# Tuning a minibinder against a RiboL-PSP-HEPN domain protein

The surface covered by the binder was a largely helical patch, mixing aliphatic, aromatic and polar side chains, on a RiboL-PSP-HEPN domain-containing protein from Bacillaceae. The target sequence may represent just one domain of that protein.

Target sequence: MKRRITFSGENKSLEDIVNFYNLCKSALLKYKENIKKGLEIPEEFIGFTPEELDQHFKDKIEELENLICLDLLAAVEAKLRMDYLTRVYNRKKDHLSRIFRHIYKEKAERASLDEDILESWKEQYPQAKKYISDYKGALQLRHWLAHGRYWTPKLGKKYDLLTVYTICKNLVDYLQI

Starting minibinder, 69 residues: SDLDSMSTEELKALKERKSRRVKRLLARLKRMGAAGADDEAIDAVKEENDAVQRKLFLVQMKIAERAAQ

Backbone model:
Amino acid sequence: MKRRITFSGENKSLEDIVNFYNLCKSALLKYKENIKKGLEIPEEFIGFTPEELDQHFKDKIEELENLICLDLLAAVEAKLRMDYLTRVYNRKKDHLSRIFRHIYKEKAERASLDEDILESWKEQYPQAKKYISDYKGALQLRHWLAHGRYWTPKLGKKYDLLTVYTICKNLVDYLQI
Amino acid sequence: SDLDSMSTEELKALKERKSRRVKRLLARLKRMGAAGADDEAIDAVKEENDAVQRKLFLVQMKIAERAAQ
Repeated sequence: MKRRITFSGENKSLEDIVNFYNLCKSALLKYKENIKKGLEIPEEFIGFTPEELDQHFKDKIEELENLICLDLLAAVEAKLRMDYLTRVYNRKKDHLSRIFRHIYKEKAERASLDEDILESWKEQYPQAKKYISDYKGALQLRHWLAHGRYWTPKLGKKYDLLTVYTICKNLVDYLQI
Repeated sequence: SDLDSMSTEELKALKERKSRRVKRLLARLKRMGAAGADDEAIDAVKEENDAVQRKLFLVQMKIAERAAQ
């Protein structure tokens, strides 16, 4: 008898992640402005020119944006895996769900996001191919970020926060997951 | 930019208009896919949707920036 995964309820929506980004960015910018006004000048910023301070916080915001990209990509994976398991557990009768039950017999929760879940979506809904391909491309960024950015990535396009958000949002909306 | 000159109320109205546009474009893409529309027509609608989503994100960011002031 196979045990079913109990969903934690801790997976974040894309909106929750963007709201957190906005809060963190606002806090960083407020901190920078307080330093510029002479309020609470930490030792590490003593002697900074205004340009050096601006560049420092620009770099910190870019680091925050990388973490947010990682979180957005992971949130979409969670939605895809939860949809896969929900279709299996509730024994939904559409053709995609029948394919997912076949995969579940062999792999259970260990189904590959790429080769099993996304490939099944693409096969059953060829019109989703572009959105799936865009998300797969962005997952190379996730691997780079999650493993410490130690190599020079061979990315086919620039994956800034705006691009990653758009890719994630379009896929979630199109698949209705 | 144009967003700098808009009030917060105008930005929120723009957010709602763009959100409705995204919803309509995605519904259109689903209908086109089901009807077997050619790839060129689908790609054009996808490109419009991508542009609207990018604009929507920037509007959300501007609203959040003003709330922090």

All structures and binding outcomes here are computed predictions, with no affinity measurements behind them. A script chose the mutations, and each mutant was built from and compared with the best design so far, called the reference. The first reference was the starting design, which could not be placed reliably on the target. Mutations always refer to the binder.

## 1. D50T + Q60E

The double mutant D50T + Q60E came out behind in the prediction. It removed a negative charge at one position in the binder's second helix and added one at another. Neither mutant nor reference had a dependable binding mode, so contacts could not explain the difference.

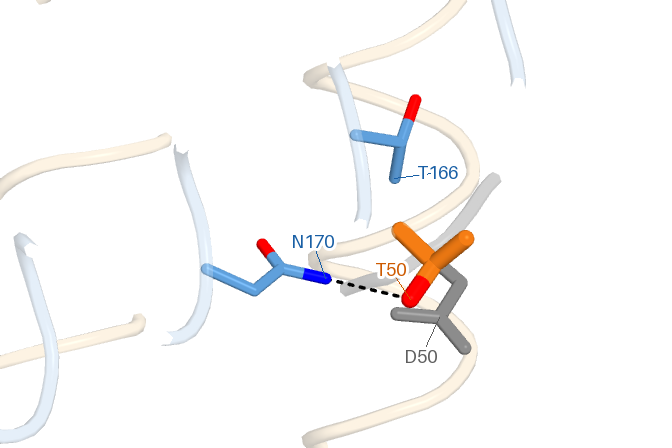
D50T is shown near target T166 and N170, with the old side chain gray, the new one orange and target residues blue, as in all close-ups. Only one of the repeated predictions is pictured each time, with dashes for its possible hydrogen bonds; the discussion ignores those that don't recur across predictions.

## 2. Q53A + Q60P

Q53A + Q60P was expected to hurt binding. Alanine removed an amide from the second helix, and proline, which lacks a backbone NH, may have disrupted that helix. The complex remained uncertain, and the two effects could not be separated.

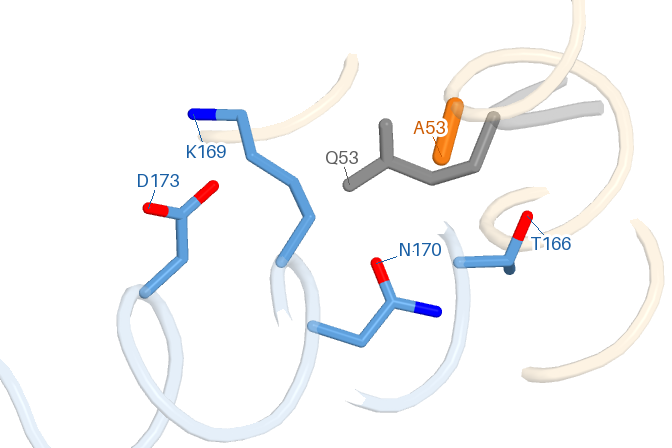
Q53A is shown with target T166, K169, N170 and D173.

## 3. F57M

F57M left predicted affinity about the same. A flexible hydrophobic chain replaced an aromatic ring in the second helix, but with neither design reliably positioned, the tie said little about this position.

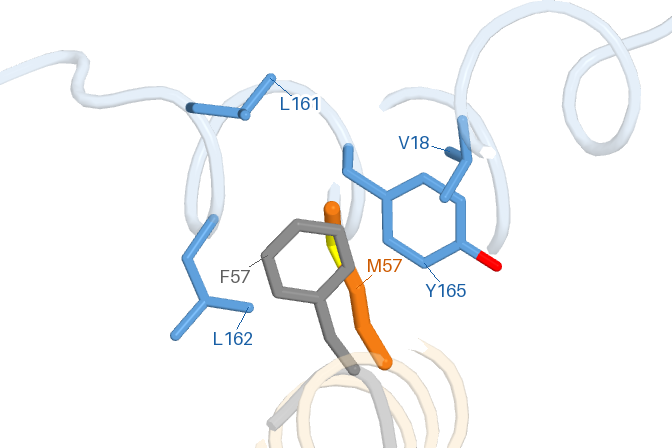
F57M is shown with target V18, L161, L162 and Y165.

## 4. K30H

With K30H, the modelled interaction became much stronger. The binder now had a well-defined placement, in which H30, on the first helix, lay against target Y174 and Q176 and hydrogen-bonded to Q176 and the Y174 backbone. Histidine's compact ring offers both a flat face and polar nitrogens, which probably suited this end of the target chain better than a long, flexible lysine. K30H was kept in the reference.

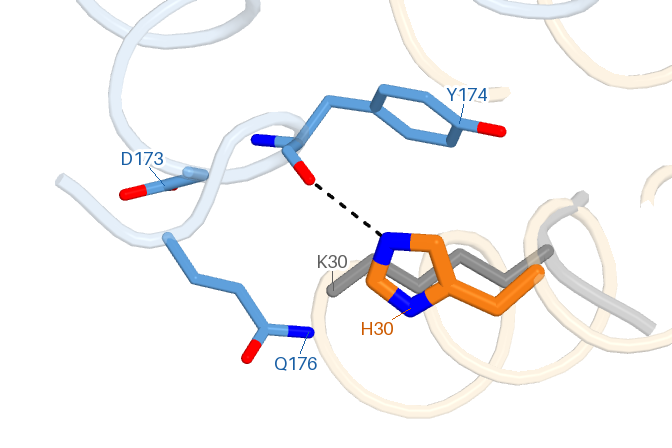
K30H is shown with target D173, Y174 and Q176.

## 5. A68S

A68S made no appreciable difference to predicted binding. Near the end of the second helix, alanine had only grazed target S26, whereas serine hydrogen-bonded to it. Binder Q53 meanwhile gained contact with target T166 but lost its hydrogen bond to D173. A bond at the rim may be worth little because water can satisfy the same groups.

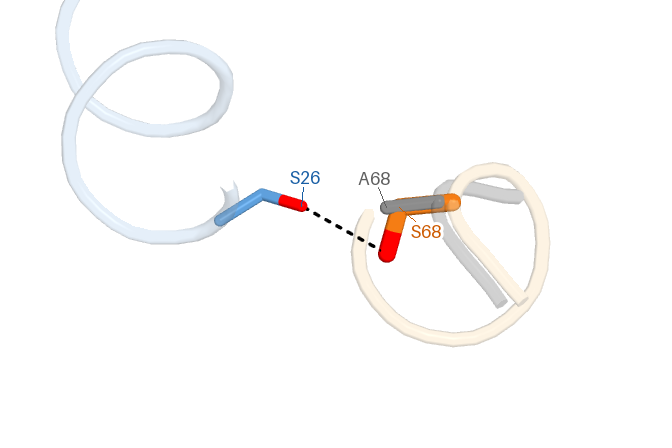
A68S is shown with target S26.

## 6. L26E + A64R

Predicted affinity fell sharply with L26E + A64R. In the reference, L26 on the first helix rested against target D173 and Y174, and A64 on the second against N22; the mutant could no longer be placed reliably. Glutamate may have been repelled by D173, or arginine may have been too large beside N22, but the pair did not reveal which mattered.

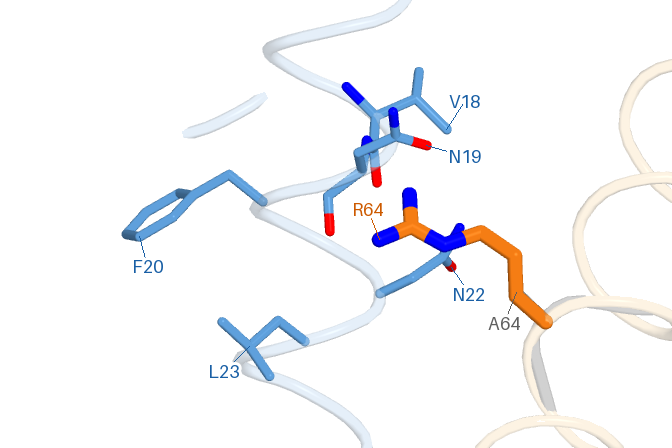
A64R is shown with target V18, N19, F20, N22 and L23, with the mutant laid onto the earlier design's pose.

## 7. A64T

A64T weakened the modelled interaction. Threonine touched target N22 just as alanine had, and binder D50 gained contact with target T166, so the contacts did not explain the loss. Threonine's branched side chain is less favorable in a helix than alanine's methyl group, which may have contributed.

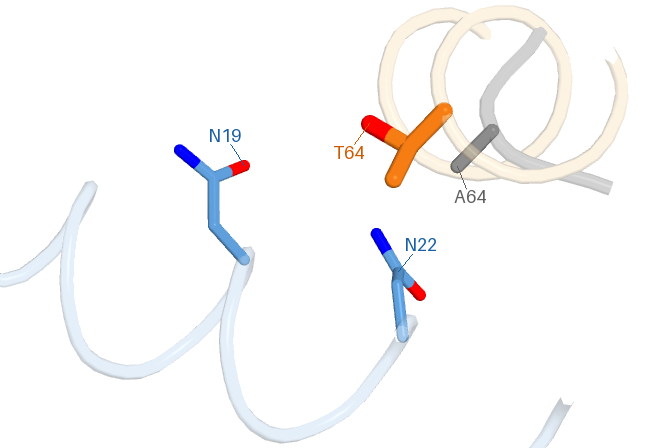
A64T is shown with target N19 and N22.

## 8. K46Q

K46Q increased predicted affinity. Lysine at this second-helix position had leaned on target Y131. Glutamine retained that contact, added one with K130 and hydrogen-bonded to the backbone of Q127, although binder D50 lost its hydrogen bond to target N170. A neutral amide able to engage the backbone plausibly suited the neighborhood of K130 better than another positive charge. The reference became K30H + K46Q.

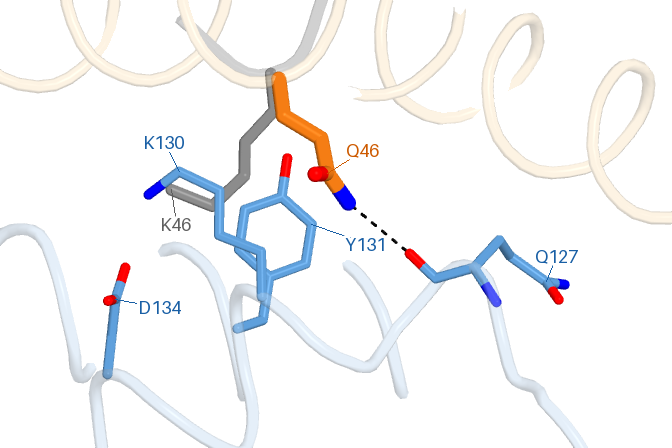
K46Q is shown with target Q127, K130, Y131 and D134.

## 9. L26A + F57M

L26A + F57M came out far behind in the prediction. L26 had covered target D173 and Y174, while F57 had nestled among V18, L161, L162 and Y165. With both replaced, the binder had no dependable placement. Hydrophobic packing was probably compromised, but this mutant could not apportion the loss between the two helices.

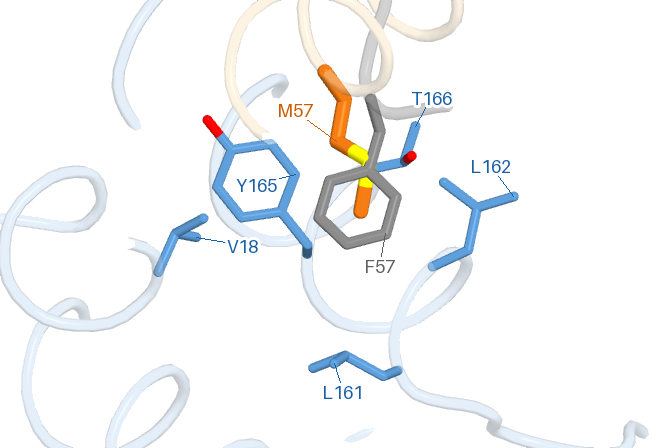
F57M is shown with target V18, L161, L162, Y165 and T166.

## 10. F57Y

The modelled interaction grew weaker with F57Y. Tyrosine still met target L162 and Y165 but lost phenylalanine's contacts with V18 and L161, and binder R54 lost its hydrogen bond to target T163. The added hydroxyl was probably hard to accommodate in this nonpolar patch and shifted the ring.

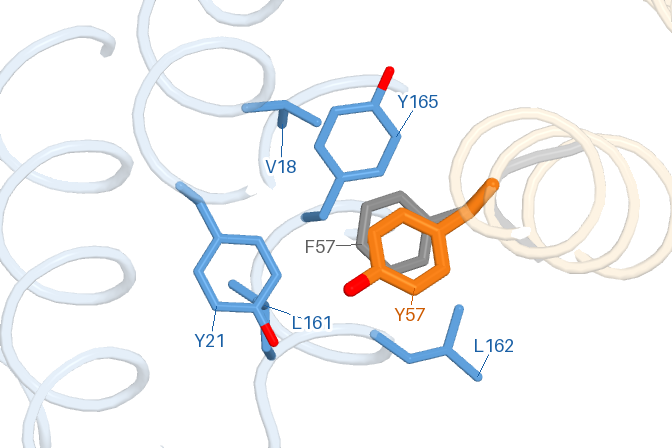
F57Y is shown with target V18, Y21, L161, L162 and Y165.

## 11. R54S

R54S lowered predicted affinity. Arginine had stretched from the second helix across target L162 and T166 and hydrogen-bonded to T163; serine offered only a hydrogen bond to T166. Binder D50 gained a salt bridge to target K130 and a hydrogen bond to N170, and binder Q53 settled against target T166. These gains apparently did not replace arginine's long packing surface and polar tip.

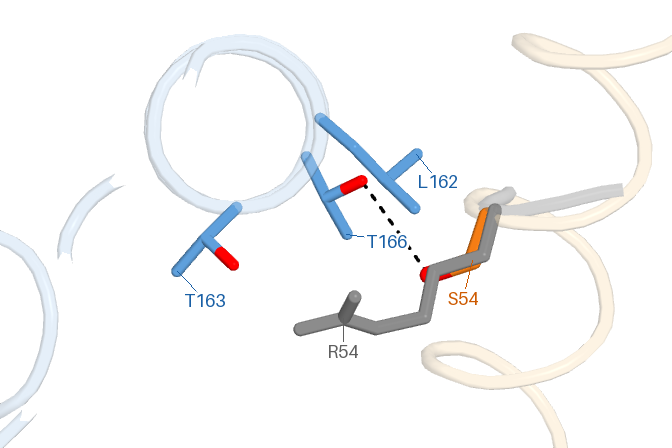
R54S is shown with target L162, T163 and T166.

## 12. F57M

F57M, made alone on the K30H + K46Q reference, was expected to hurt binding greatly. Methionine touched the same target residues as phenylalanine, V18, L161, L162 and Y165, so the identity of the partners did not account for the drop. A broad, rigid ring may fill the site better than a flexible chain. The same mutation had been neutral in mutant 3, probably because that background had no settled interface to damage.

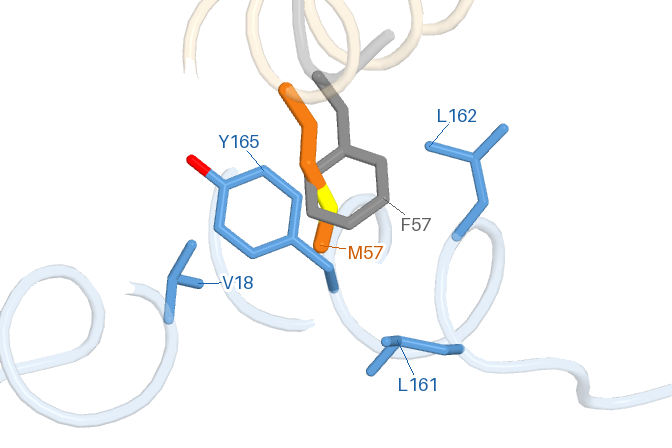
F57M is shown with target V18, L161, L162 and Y165.

## 13. D50R

D50R caused a large decrease in predicted affinity. Aspartate had only brushed target T166 and N170, yet with arginine the binder's placement became uncertain. Arginine may have crowded the interface or been repelled by nearby target K130. Even a position that contributes little contact can restrict what fits there.

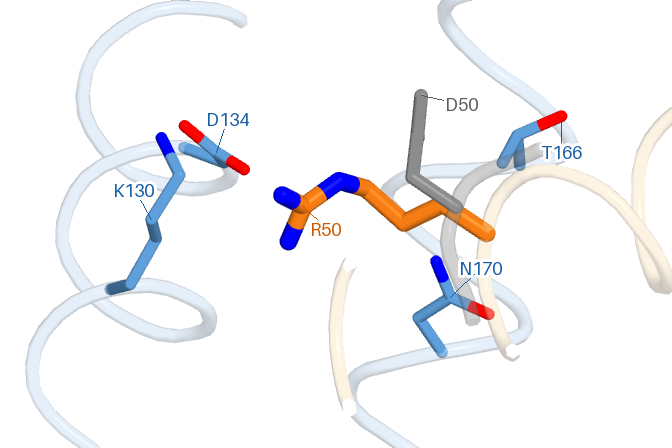
D50R is shown with target K130, D134, T166 and N170.

## 14. L29Y

With L29Y, the prediction was essentially level with the reference. Leucine, on the first helix, had touched target Y131 and Y174. Tyrosine kept Y174, exchanged Y131 for Q127 and hydrogen-bonded to the backbones of Q127 and A128.

Elsewhere, binder N49 gained packing and a hydrogen bond with target Y174, and binder D50 formed a salt bridge with target K130. However, binder H30 and Q53 lost their respective hydrogen bonds to the target's Y174 backbone and D173. Gains and losses seemed to cancel, and leucine stayed.

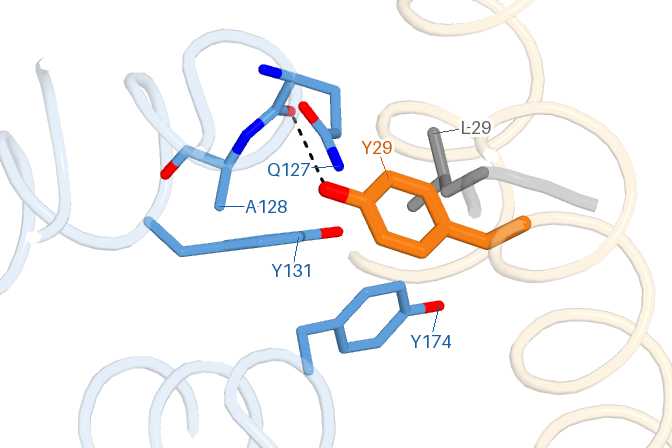
L29Y is shown with target Q127, A128, Y131 and Y174.

## 15. R54A

R54A put the mutant behind in the prediction. Alanine scarcely reached target L162 and T166 and could not supply arginine's hydrogen bond to T163. Binder D50 again engaged target K130 and N170, and binder Q53 gained packing with N170. Together with the serine mutant, this suggested that position 54 needed reach, and that new contacts nearby were a poor substitute.

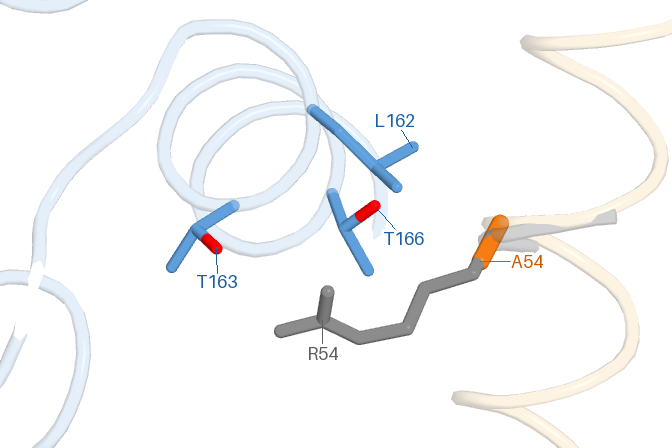
R54A is shown with target L162, T163 and T166.

## 16. F57N

The modelled interaction was far weaker with F57N. Asparagine kept contact with target Y165 and hydrogen-bonded to T166, but gave up V18, L161 and L162. Binder N49 and Q53 lost hydrogen bonds to target N170, and Q53 also lost its bond to D173. Binder D50 engaged target K130 and N170 but came close to the like-charged D134. A small polar side chain probably left the hydrophobic patch unfilled and unsettled the neighboring turns of the helix.

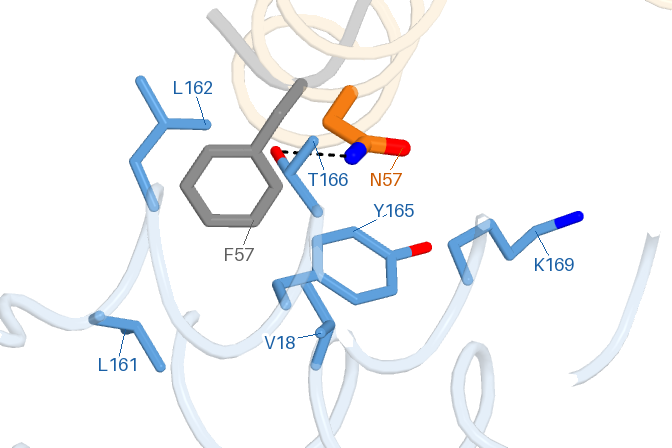
F57N is shown with target V18, L161, L162, Y165, T166 and K169.

## 17. N49H + D50T

N49H + D50T raised predicted affinity substantially. In the second helix, histidine preserved asparagine's hydrogen bonds to target Y131 and N170 and added packing against both. Threonine, like aspartate, only skimmed T166 and N170, and also lightly touched K130. Binder H30 gained packing with target Q176, and binder Q53 with target T166 and K169, while Q53 lost its hydrogen bond to D173.

The ring may have filled space without sacrificing polar partners, and removing the charge at position 50 may also have helped. Neither mutation was tested alone, so the credit belonged to the pair, and both entered the reference.

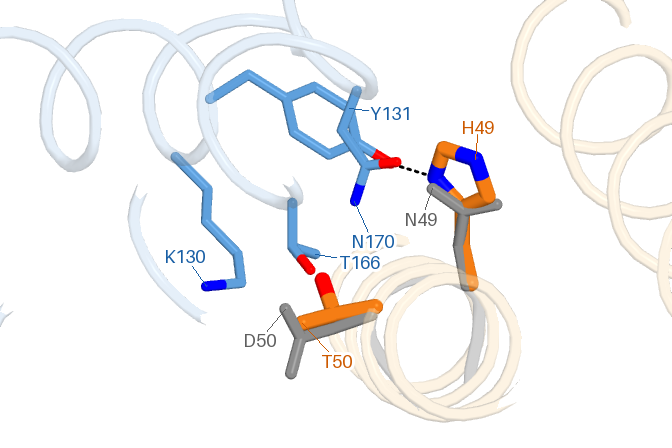
N49H + D50T is shown with target K130, Y131, T166 and N170.

## 18. Q46L

Q46L made the modelled interaction much weaker. Leucine still lay against target K130 and Y131, but its side chain could not reproduce glutamine's hydrogen bond to the Q127 backbone. Binder H49 also lost its hydrogen bond to target N170, while binder T50 gained one. Since both lysine and leucine fared worse than glutamine, the amide probably mattered more than packing alone.

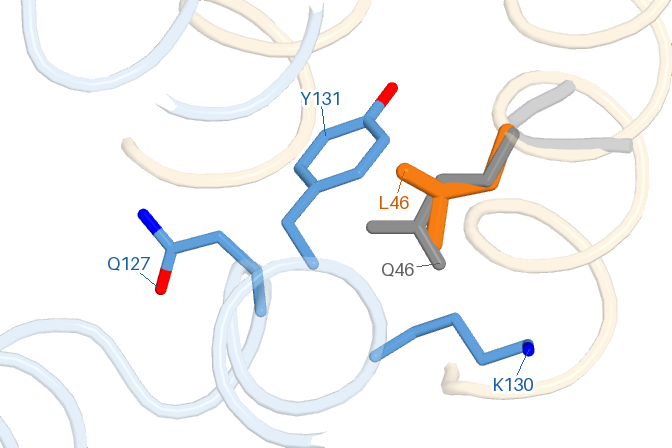
Q46L is shown with target Q127, K130 and Y131.

## The resulting design

The best design overall was mutant 17, carrying K30H + K46Q + N49H + D50T. It came out far ahead of the starting design in the prediction and had a confidently modelled interface.

Final sequence: SDLDSMSTEELKALKERKSRRVKRLLARLHRMGAAGADDEAIDAVQEEHTAVQRKLFLVQMKIAERAAQ

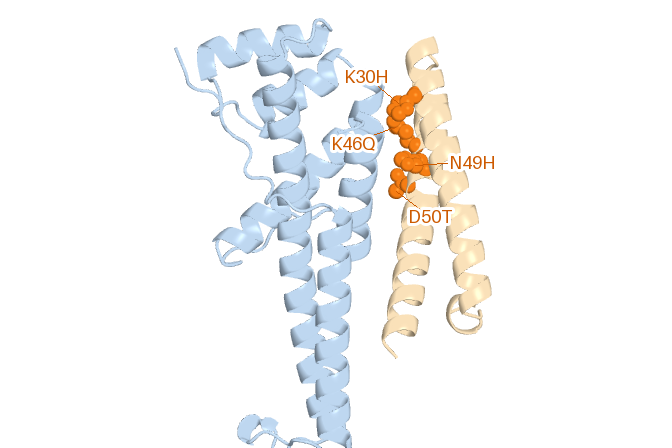
The whole final complex is shown with the target pale blue, the binder pale orange and the side chains that differ from the start as orange spheres.

## What this target wants from a binder

The predictions favored hydrophobic packing at one end of the interface and polar side chains that could both pack and hydrogen-bond at the other. Binder position 57 called for phenylalanine against target V18, L161, L162 and Y165. Beside it, the long R54 covered target L162 and T166 while bonding to T163.

At the other end, the predictions favored histidine at binder position 30, against target Y174 and Q176, and glutamine at 46, bonded to the target's Q127 backbone. H49, bridging target Y131 and N170, was favored together with the small, neutral T50.

Binder L26 and Q53 also lay in the interface but were changed only in double mutants, leaving their individual importance unsettled. Binder L58 and M61 added packing and D39 formed a salt bridge with target K129, all untested. Position 29 tolerated tyrosine and position 68 serine, without predicted benefit.

The predictions argued against methionine, tyrosine or asparagine at 57, short side chains at 54, arginine at 50, leucine at 46 and threonine in place of A64. Extra hydrogen bonds alone were an unreliable guide: the mutants that were kept had side chains that combined them with close packing.